User: The target is a protein of unknown function from Atopobiaceae.

Target sequence: MGAVNPDYYTQRKVEPIDVIERVCEGLDGRSAWLLGNVLKYALRAGYKTDDPTEDLTKAHNYAHRLVTGYWADE

Starting nanobody, numbered sequentially: QWQLVESGGGLVQAGGSLRLSCTASGFDFSGSWMGWYRQTAGNEREWVAFIMVSGSTTYADSVKGRFTISRDNAKNTVYLQMNSLKPEDTAVYYCAASDLTSPEGEHWGQGTPVTVSS

Folding the sequences together gives this model.
Amino acid sequence: MGAVNPDYYTQRKVEPIDVIERVCEGLDGRSAWLLGNVLKYALRAGYKTDDPTEDLTKAHNYAHRLVTGYWADE
Amino acid sequence: QWQLVESGGGLVQAGGSLRLSCTASGFDFSGSWMGWYRQTAGNEREWVAFIMVSGSTTYADSVKGRFTISRDNAKNTVYLQMNSLKPEDTAVYYCAASDLTSPEGEHWGQGTPVTVSS
């Protein structure tokens, strides 16, 4: 499907930073900081297709820290 | 390359005020999340305040109502206005940045010490 909702696209433009901030706005700042970086690196990995490993590793580390309280590489 | 330089720390009496500044260079400041953290000896860094690219702010419960984070994108500077200071606010204060458009991780300053005497 090429233009799934063309009126929507012409009415507003959504940048990745807008999505990240919208998702994180309901969180305390420590959680927002960590989750924002999870989203940053996950979106980078999905956007780049040739070598996503470094970005996925970073996303993993931030997610691990958010869940457990310590970094994945410890 | 990139740099974050904190200033404005010092010795202040309880109930007093300080304004910390952090000036950035070498990365996209206006596209970055900016935050303040603090650390006492033997403890992990504690989040204090955070400001998004949109300008939205959040604060740790221990400082809410007393501290205000703000940013001036024209000067590549983030501020922490600290009012009604208490001895438990004594710490080294670090500026932090996360550039959400860059592959690089977060950036940290060297820290500025704040001592609140009773």

Reply: None of these binders has been made or tested; structures and outcomes alike are predictions.

User: Are valine in place of the binder's Met34, histidine in place of Met52, tryptophan in place of Leu100 and phenylalanine in place of Glu106 worth keeping?

Reply: No, predicted binding declines sharply. In the reference, the best design so far, Met52 and Leu100 pack against the target and Glu106 hydrogen-bonds to target Trp33. The candidate has no reliable pose, and no single swap can be blamed.

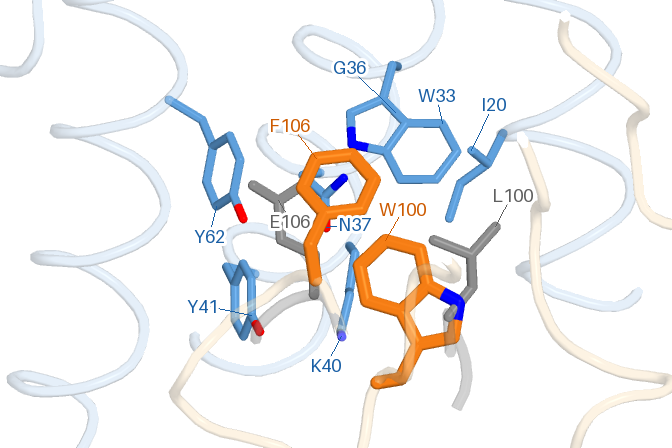
Trp100 and Phe106, overlaid on the earlier pose near target Trp33 and Lys40, with old side chains gray, new ones orange and target residues blue. Here and below, any dashes link polar atoms that lie close in one sampled model; the text counts only contacts that most of the models share.

User: Does glycine in place of both Val53 and Ser54 give better affinity?

Reply: No, predicted affinity is poorer, and the pose is uncertain. Glycine removes side chains that meet target Ile17 and Glu21, and may also loosen CDR2.

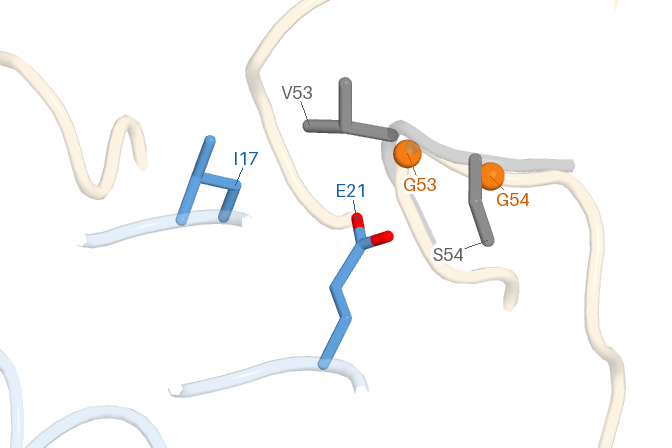
Gly53 and Gly54, with target Ile17 and Glu21.

User: Do serine in place of Gly31 and asparagine in place of Thr58 weaken binding?

Reply: It is predicted to be stronger, in fact, so this becomes the reference. Thr58 hydrogen-bonds to the target backbone at Gly29; Asn58 bonds to it at Leu27 and rests against Asp28 and Gly29. An amide may suit this loop, though Ser31, grazing target Ile17, could contribute.

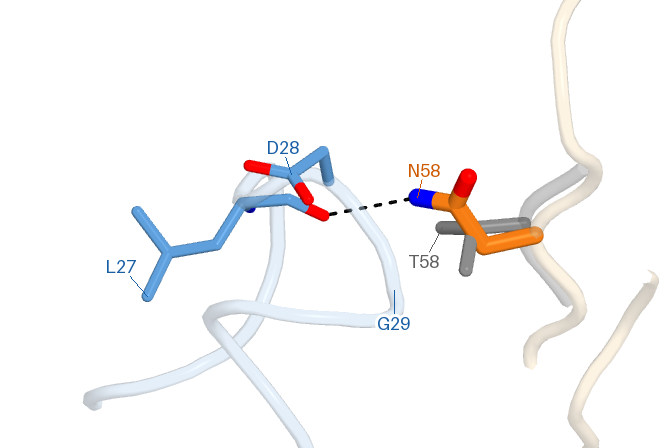
Asparagine in place of Thr58, with target Leu27, Asp28 and Gly29.

User: Would histidine in place of Ser98, leucine in place of Pro103, methionine in place of Glu104 and isoleucine in place of Glu106 be worth adopting?

Reply: No, modelled binding falls steeply. The swaps replace side chains that hydrogen-bond to target Asn37 and Trp33, which may matter, but no dependable pose shows the cause.

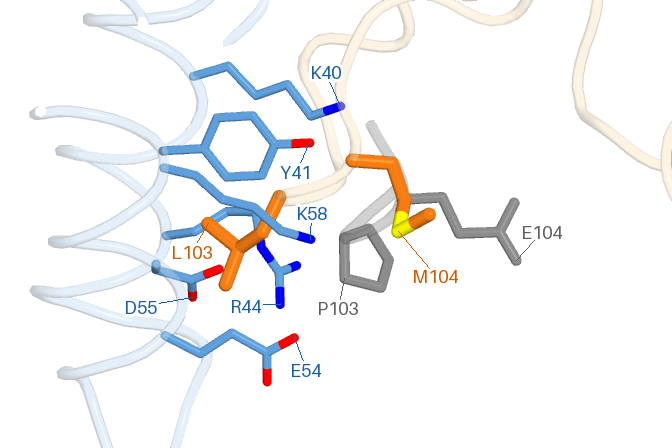
Leu103 and Met104, overlaid on the earlier pose near target Tyr41 and Lys58.

User: Is affinity better with methionine in place of Phe50 and aspartate in place of Glu106?

Reply: Yes, computed affinity is better, and both carry forward. Met50 keeps phenylalanine's contacts with target Gly29 and Trp33 but loses Ala32. The shorter Asp106 retains the hydrogen bond to target Trp33, packs against it and adds a bond to Tyr62. Either swap could be responsible.

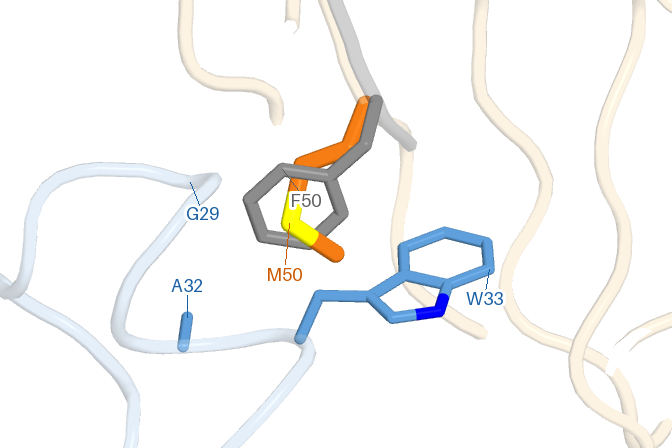
Methionine in place of Phe50, with target Gly29, Ala32 and Trp33.

User: Is the binder weaker with isoleucine in place of Ser31, asparagine in place of Met52, glutamate in place of Pro103 and valine in place of Gly105?

Reply: Yes, it is predicted to be far weaker. Losing Met52's packing against target Glu21 and Cys24 may contribute, but the candidate cannot be placed reliably.

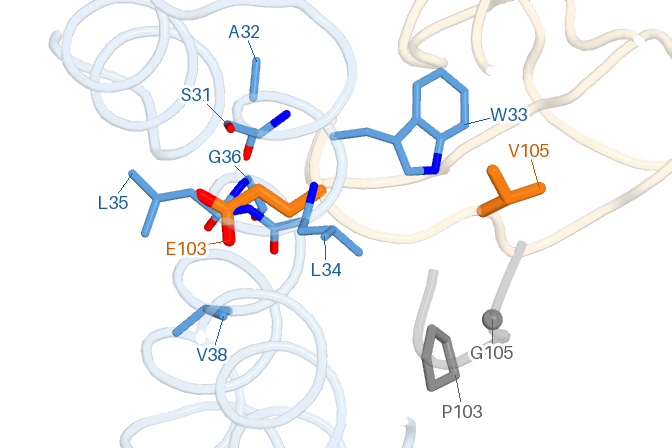
Glu103 and Val105, overlaid on the earlier pose, with target Trp33 and Leu34.

User: Are tyrosine in place of Met50 and serine in place of Pro103 worth keeping?

Reply: No, predicted binding declines. Tyr50 gains a hydrogen bond to target Leu27's backbone and trades contact with target Trp33 for Ala32. Ser103 loses proline's packing against target Arg44, and Asn58 loses target Asp28 and Gly29. Which change matters is unclear.

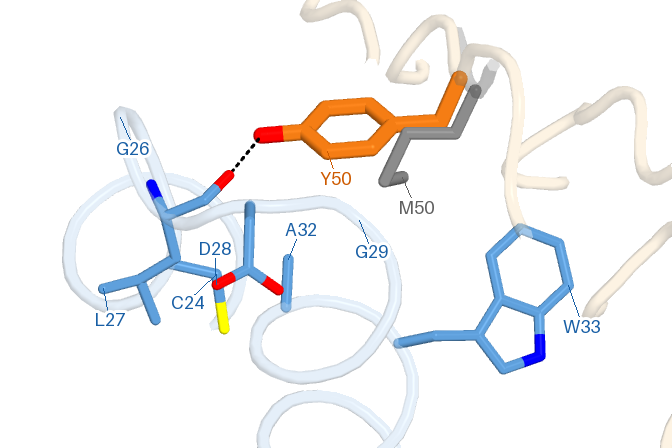
Tyrosine in place of Met50, with target Leu27, Gly29, Ala32 and Trp33.

User: Do proline in place of Ala96 and asparagine in place of Ser98 improve affinity?

Reply: No, expected affinity is about equal, so the reference stays. Both positions still touch target Trp33. Asn98 keeps the hydrogen bond to target Asn37 and adds one to Lys40, perhaps offset by Asp106 losing target Tyr62.

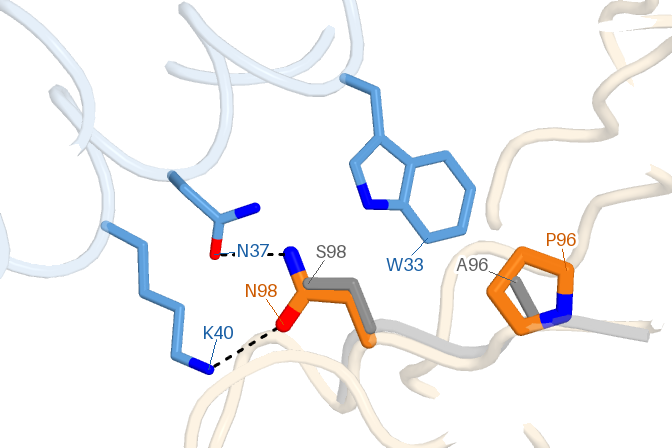
Pro96 and Asn98, with target Trp33, Asn37 and Lys40.

User: Do phenylalanine in place of Met50, aspartate in place of Ser98, glutamate in place of Asp99 and proline in place of Asp106 weaken binding?

Reply: Yes, predicted binding is much weaker. Proline cannot make Asp106's side-chain hydrogen bonds to target Trp33 and Tyr62 and might distort CDR3, but without a trustworthy pose the cause stays open.

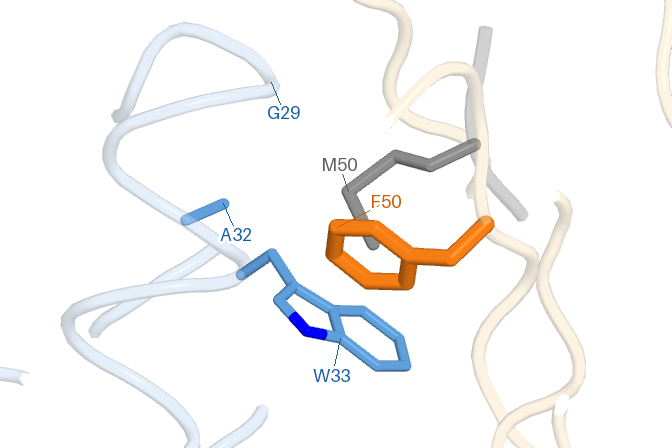
Phenylalanine in place of Met50, with target Gly29, Ala32 and Trp33.

User: Is aspartate in place of Glu104 worth adopting?

Reply: Not especially; modelled binding barely changes, and glutamate stays. Both hydrogen-bond to target Lys40 and Tyr41 through their backbone, which probably makes the shortening unimportant.

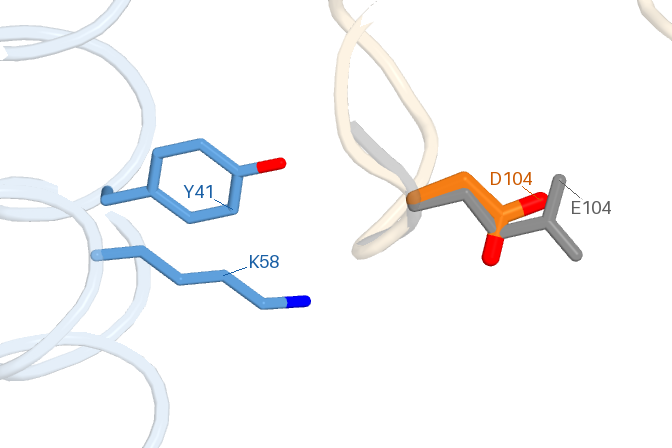
Aspartate in place of Glu104, with target Tyr41 and Lys58.

User: Do methionine in place of Ser56 and isoleucine in place of Gly105 give better affinity?

Reply: No, predicted affinity is about equal, and neither is kept. Met56 lies against target Glu25, which serine only brushes. Ile105 keeps the backbone bond to target Tyr41 and reaches Lys58. Extra packing against these charged residues seems to add little.

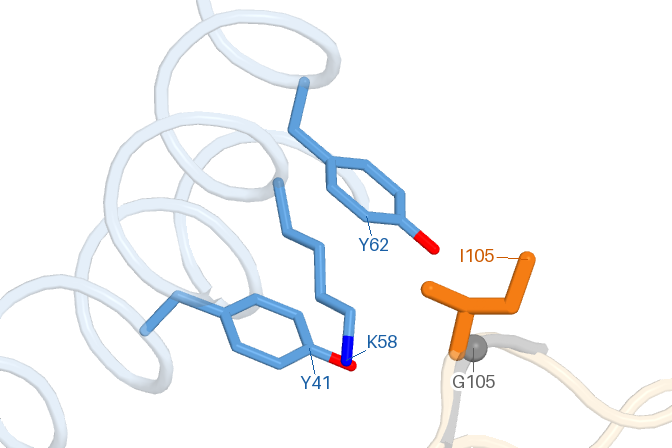
Isoleucine in place of Gly105, with target Tyr41, Lys58 and Tyr62.

User: Is binding weaker with threonine in place of the binder's Trp33 and lysine in place of Asn58?

Reply: Yes, computed binding is far weaker, with no reliable pose. The binder's tryptophan spans target Ile20, Cys24, Ala32, Trp33 and Gly36 and hydrogen-bonds to Glu21. Threonine is probably too small for that patch, though replacing Asn58 may also hurt.

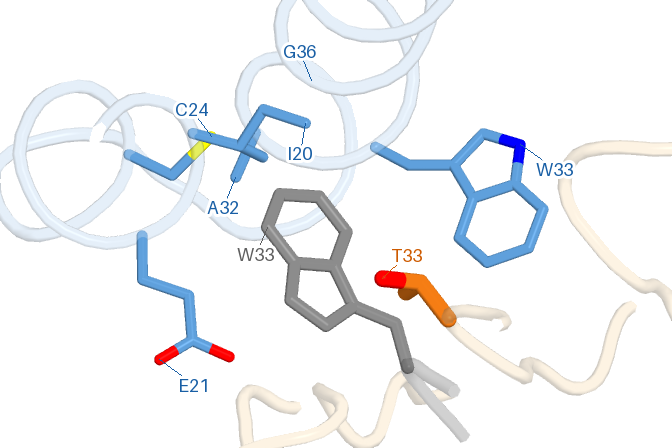
Threonine in place of binder Trp33, with target Ile20, Glu21 and Cys24.

User: Would histidine in place of the binder's Trp33 and glutamate in place of Asp106 be worth keeping?

Reply: No, predicted binding drops heavily, and the pose is uncertain. Earlier references accommodate Glu106, so histidine is the likelier cause: its smaller, more polar ring would cover less of the target's helices.

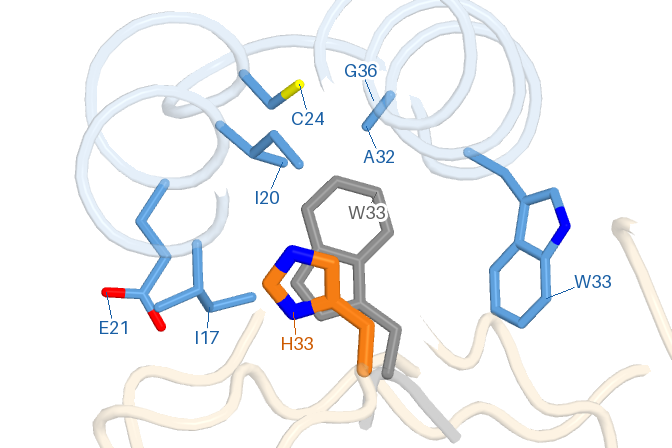
Histidine in place of binder Trp33, with target Ile20, Glu21 and Ala32.

User: Does affinity improve with aspartate in place of Ser98, methionine in place of Leu100, serine in place of Pro103 and arginine in place of Asp106?

Reply: Yes, predicted affinity is better, making this the reference. Leu100 packs only against target Ile17, while the longer Met100 also reaches Gly36 and Lys40. Asp98 hydrogen-bonds to target Trp33 rather than Asn37, and Arg106 lies against that ring without aspartate's hydrogen bonds. Ser103 keeps proline's backbone bonds but loses target Arg44. No swap can be credited alone.

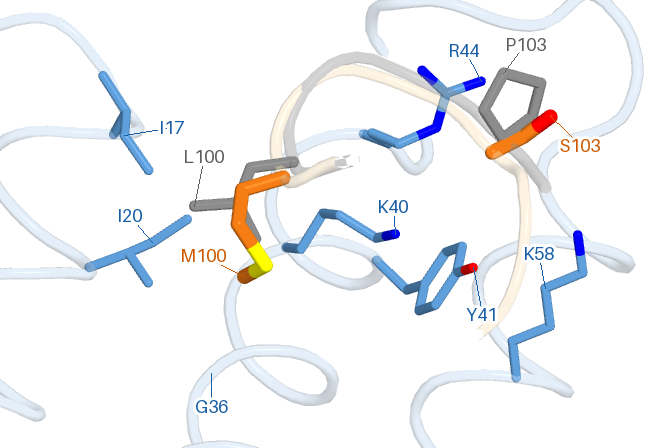
Met100 and Ser103, with target Ile17, Gly36, Lys40 and Tyr41.

User: Do aspartate in place of Ser54, alanine in place of Ser56, aspartate in place of Thr101 and asparagine in place of Ser102 make a weaker binder?

Reply: Yes, it is expected to be much weaker. Asp54 gains a salt bridge to target Arg22 but puts negative charge beside Glu21, serine's hydrogen-bond partner. Ala56 loses the bond to target Glu25, position 102's backbone bond shifts from target Lys40 to Arg44, and Asp101 stays peripheral. Repulsion and lost bonds plausibly outweigh the bridge.

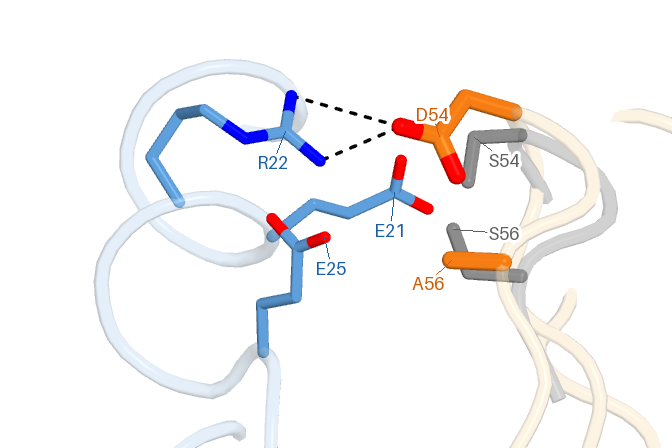
Asp54 and Ala56, with target Glu21, Arg22 and Glu25.

User: Is tyrosine in place of Met50 worth keeping on its own?

Reply: Yes, predicted binding improves, so it is kept. Met50 here packs only against target Ala32; tyrosine adds Gly29 and a hydrogen bond to Leu27's backbone, probably filling the space better. The earlier Tyr50 candidate also has that bond and Ser103, so the different outcome likely depends on binder positions 98, 100 and 106.

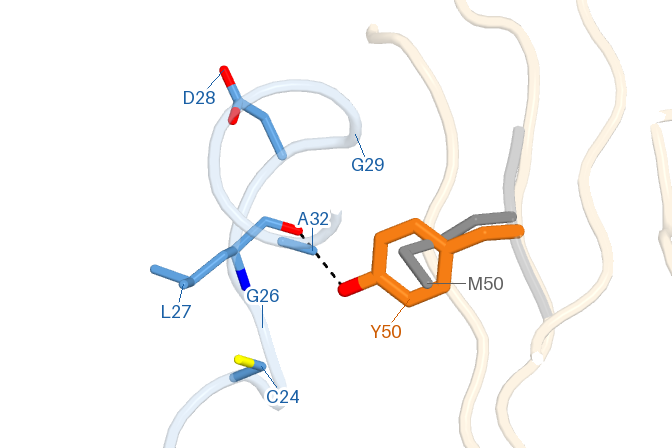
Tyrosine in place of Met50, with target Leu27, Gly29 and Ala32.

User: Which design is best overall?

Reply: That candidate, which has a confidently modelled interface and is predicted to bind far better than the start. It carries Ser31, Tyr50, Asn58, Asp98, Met100, Ser103 and Arg106.

Final sequence: QWQLVESGGGLVQAGGSLRLSCTASGFDFSSSWMGWYRQTAGNEREWVAYIMVSGSTNYADSVKGRFTISRDNAKNTVYLQMNSLKPEDTAVYYCAADDMTSSEGRHWGQGTPVTVSS

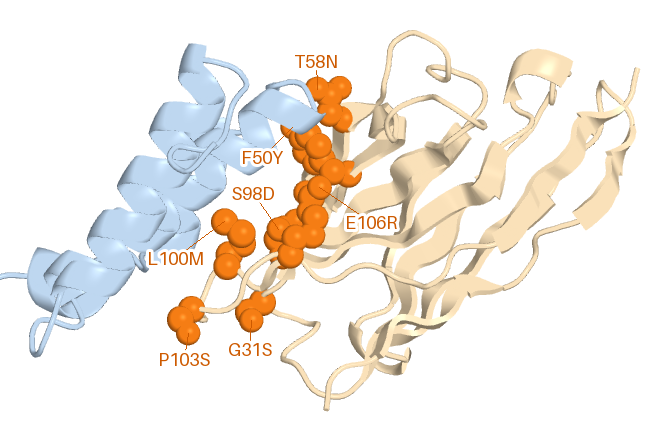
The final complex, target pale blue and binder pale orange, with side chains that differ from the start as orange spheres.

User: What does this target want from a binder?

Reply: The predictions favor tryptophan at binder position 33, covering the patch around target Ile20, Cys24 and Ala32 while bonding to Glu21. Binder Tyr50, given the final CDR3, and Asn58 supply hydrogen bonds to the target's loop backbone. Met52, Val53 and Met100 provide nonpolar packing, and small hydroxyl side chains at 54 and 56 suit target Glu21 and Glu25.

In CDR3, Asp98 and Arg106 meet target Trp33, while positions 99 and 102 to 104 engage target Lys40, Tyr41 and Lys58 through their backbone, so loop shape may matter most there. The predictions argue against shrinking binder Trp33, glycines at 53 and 54, or an acid beside target Glu21, though each warning comes from combined swaps.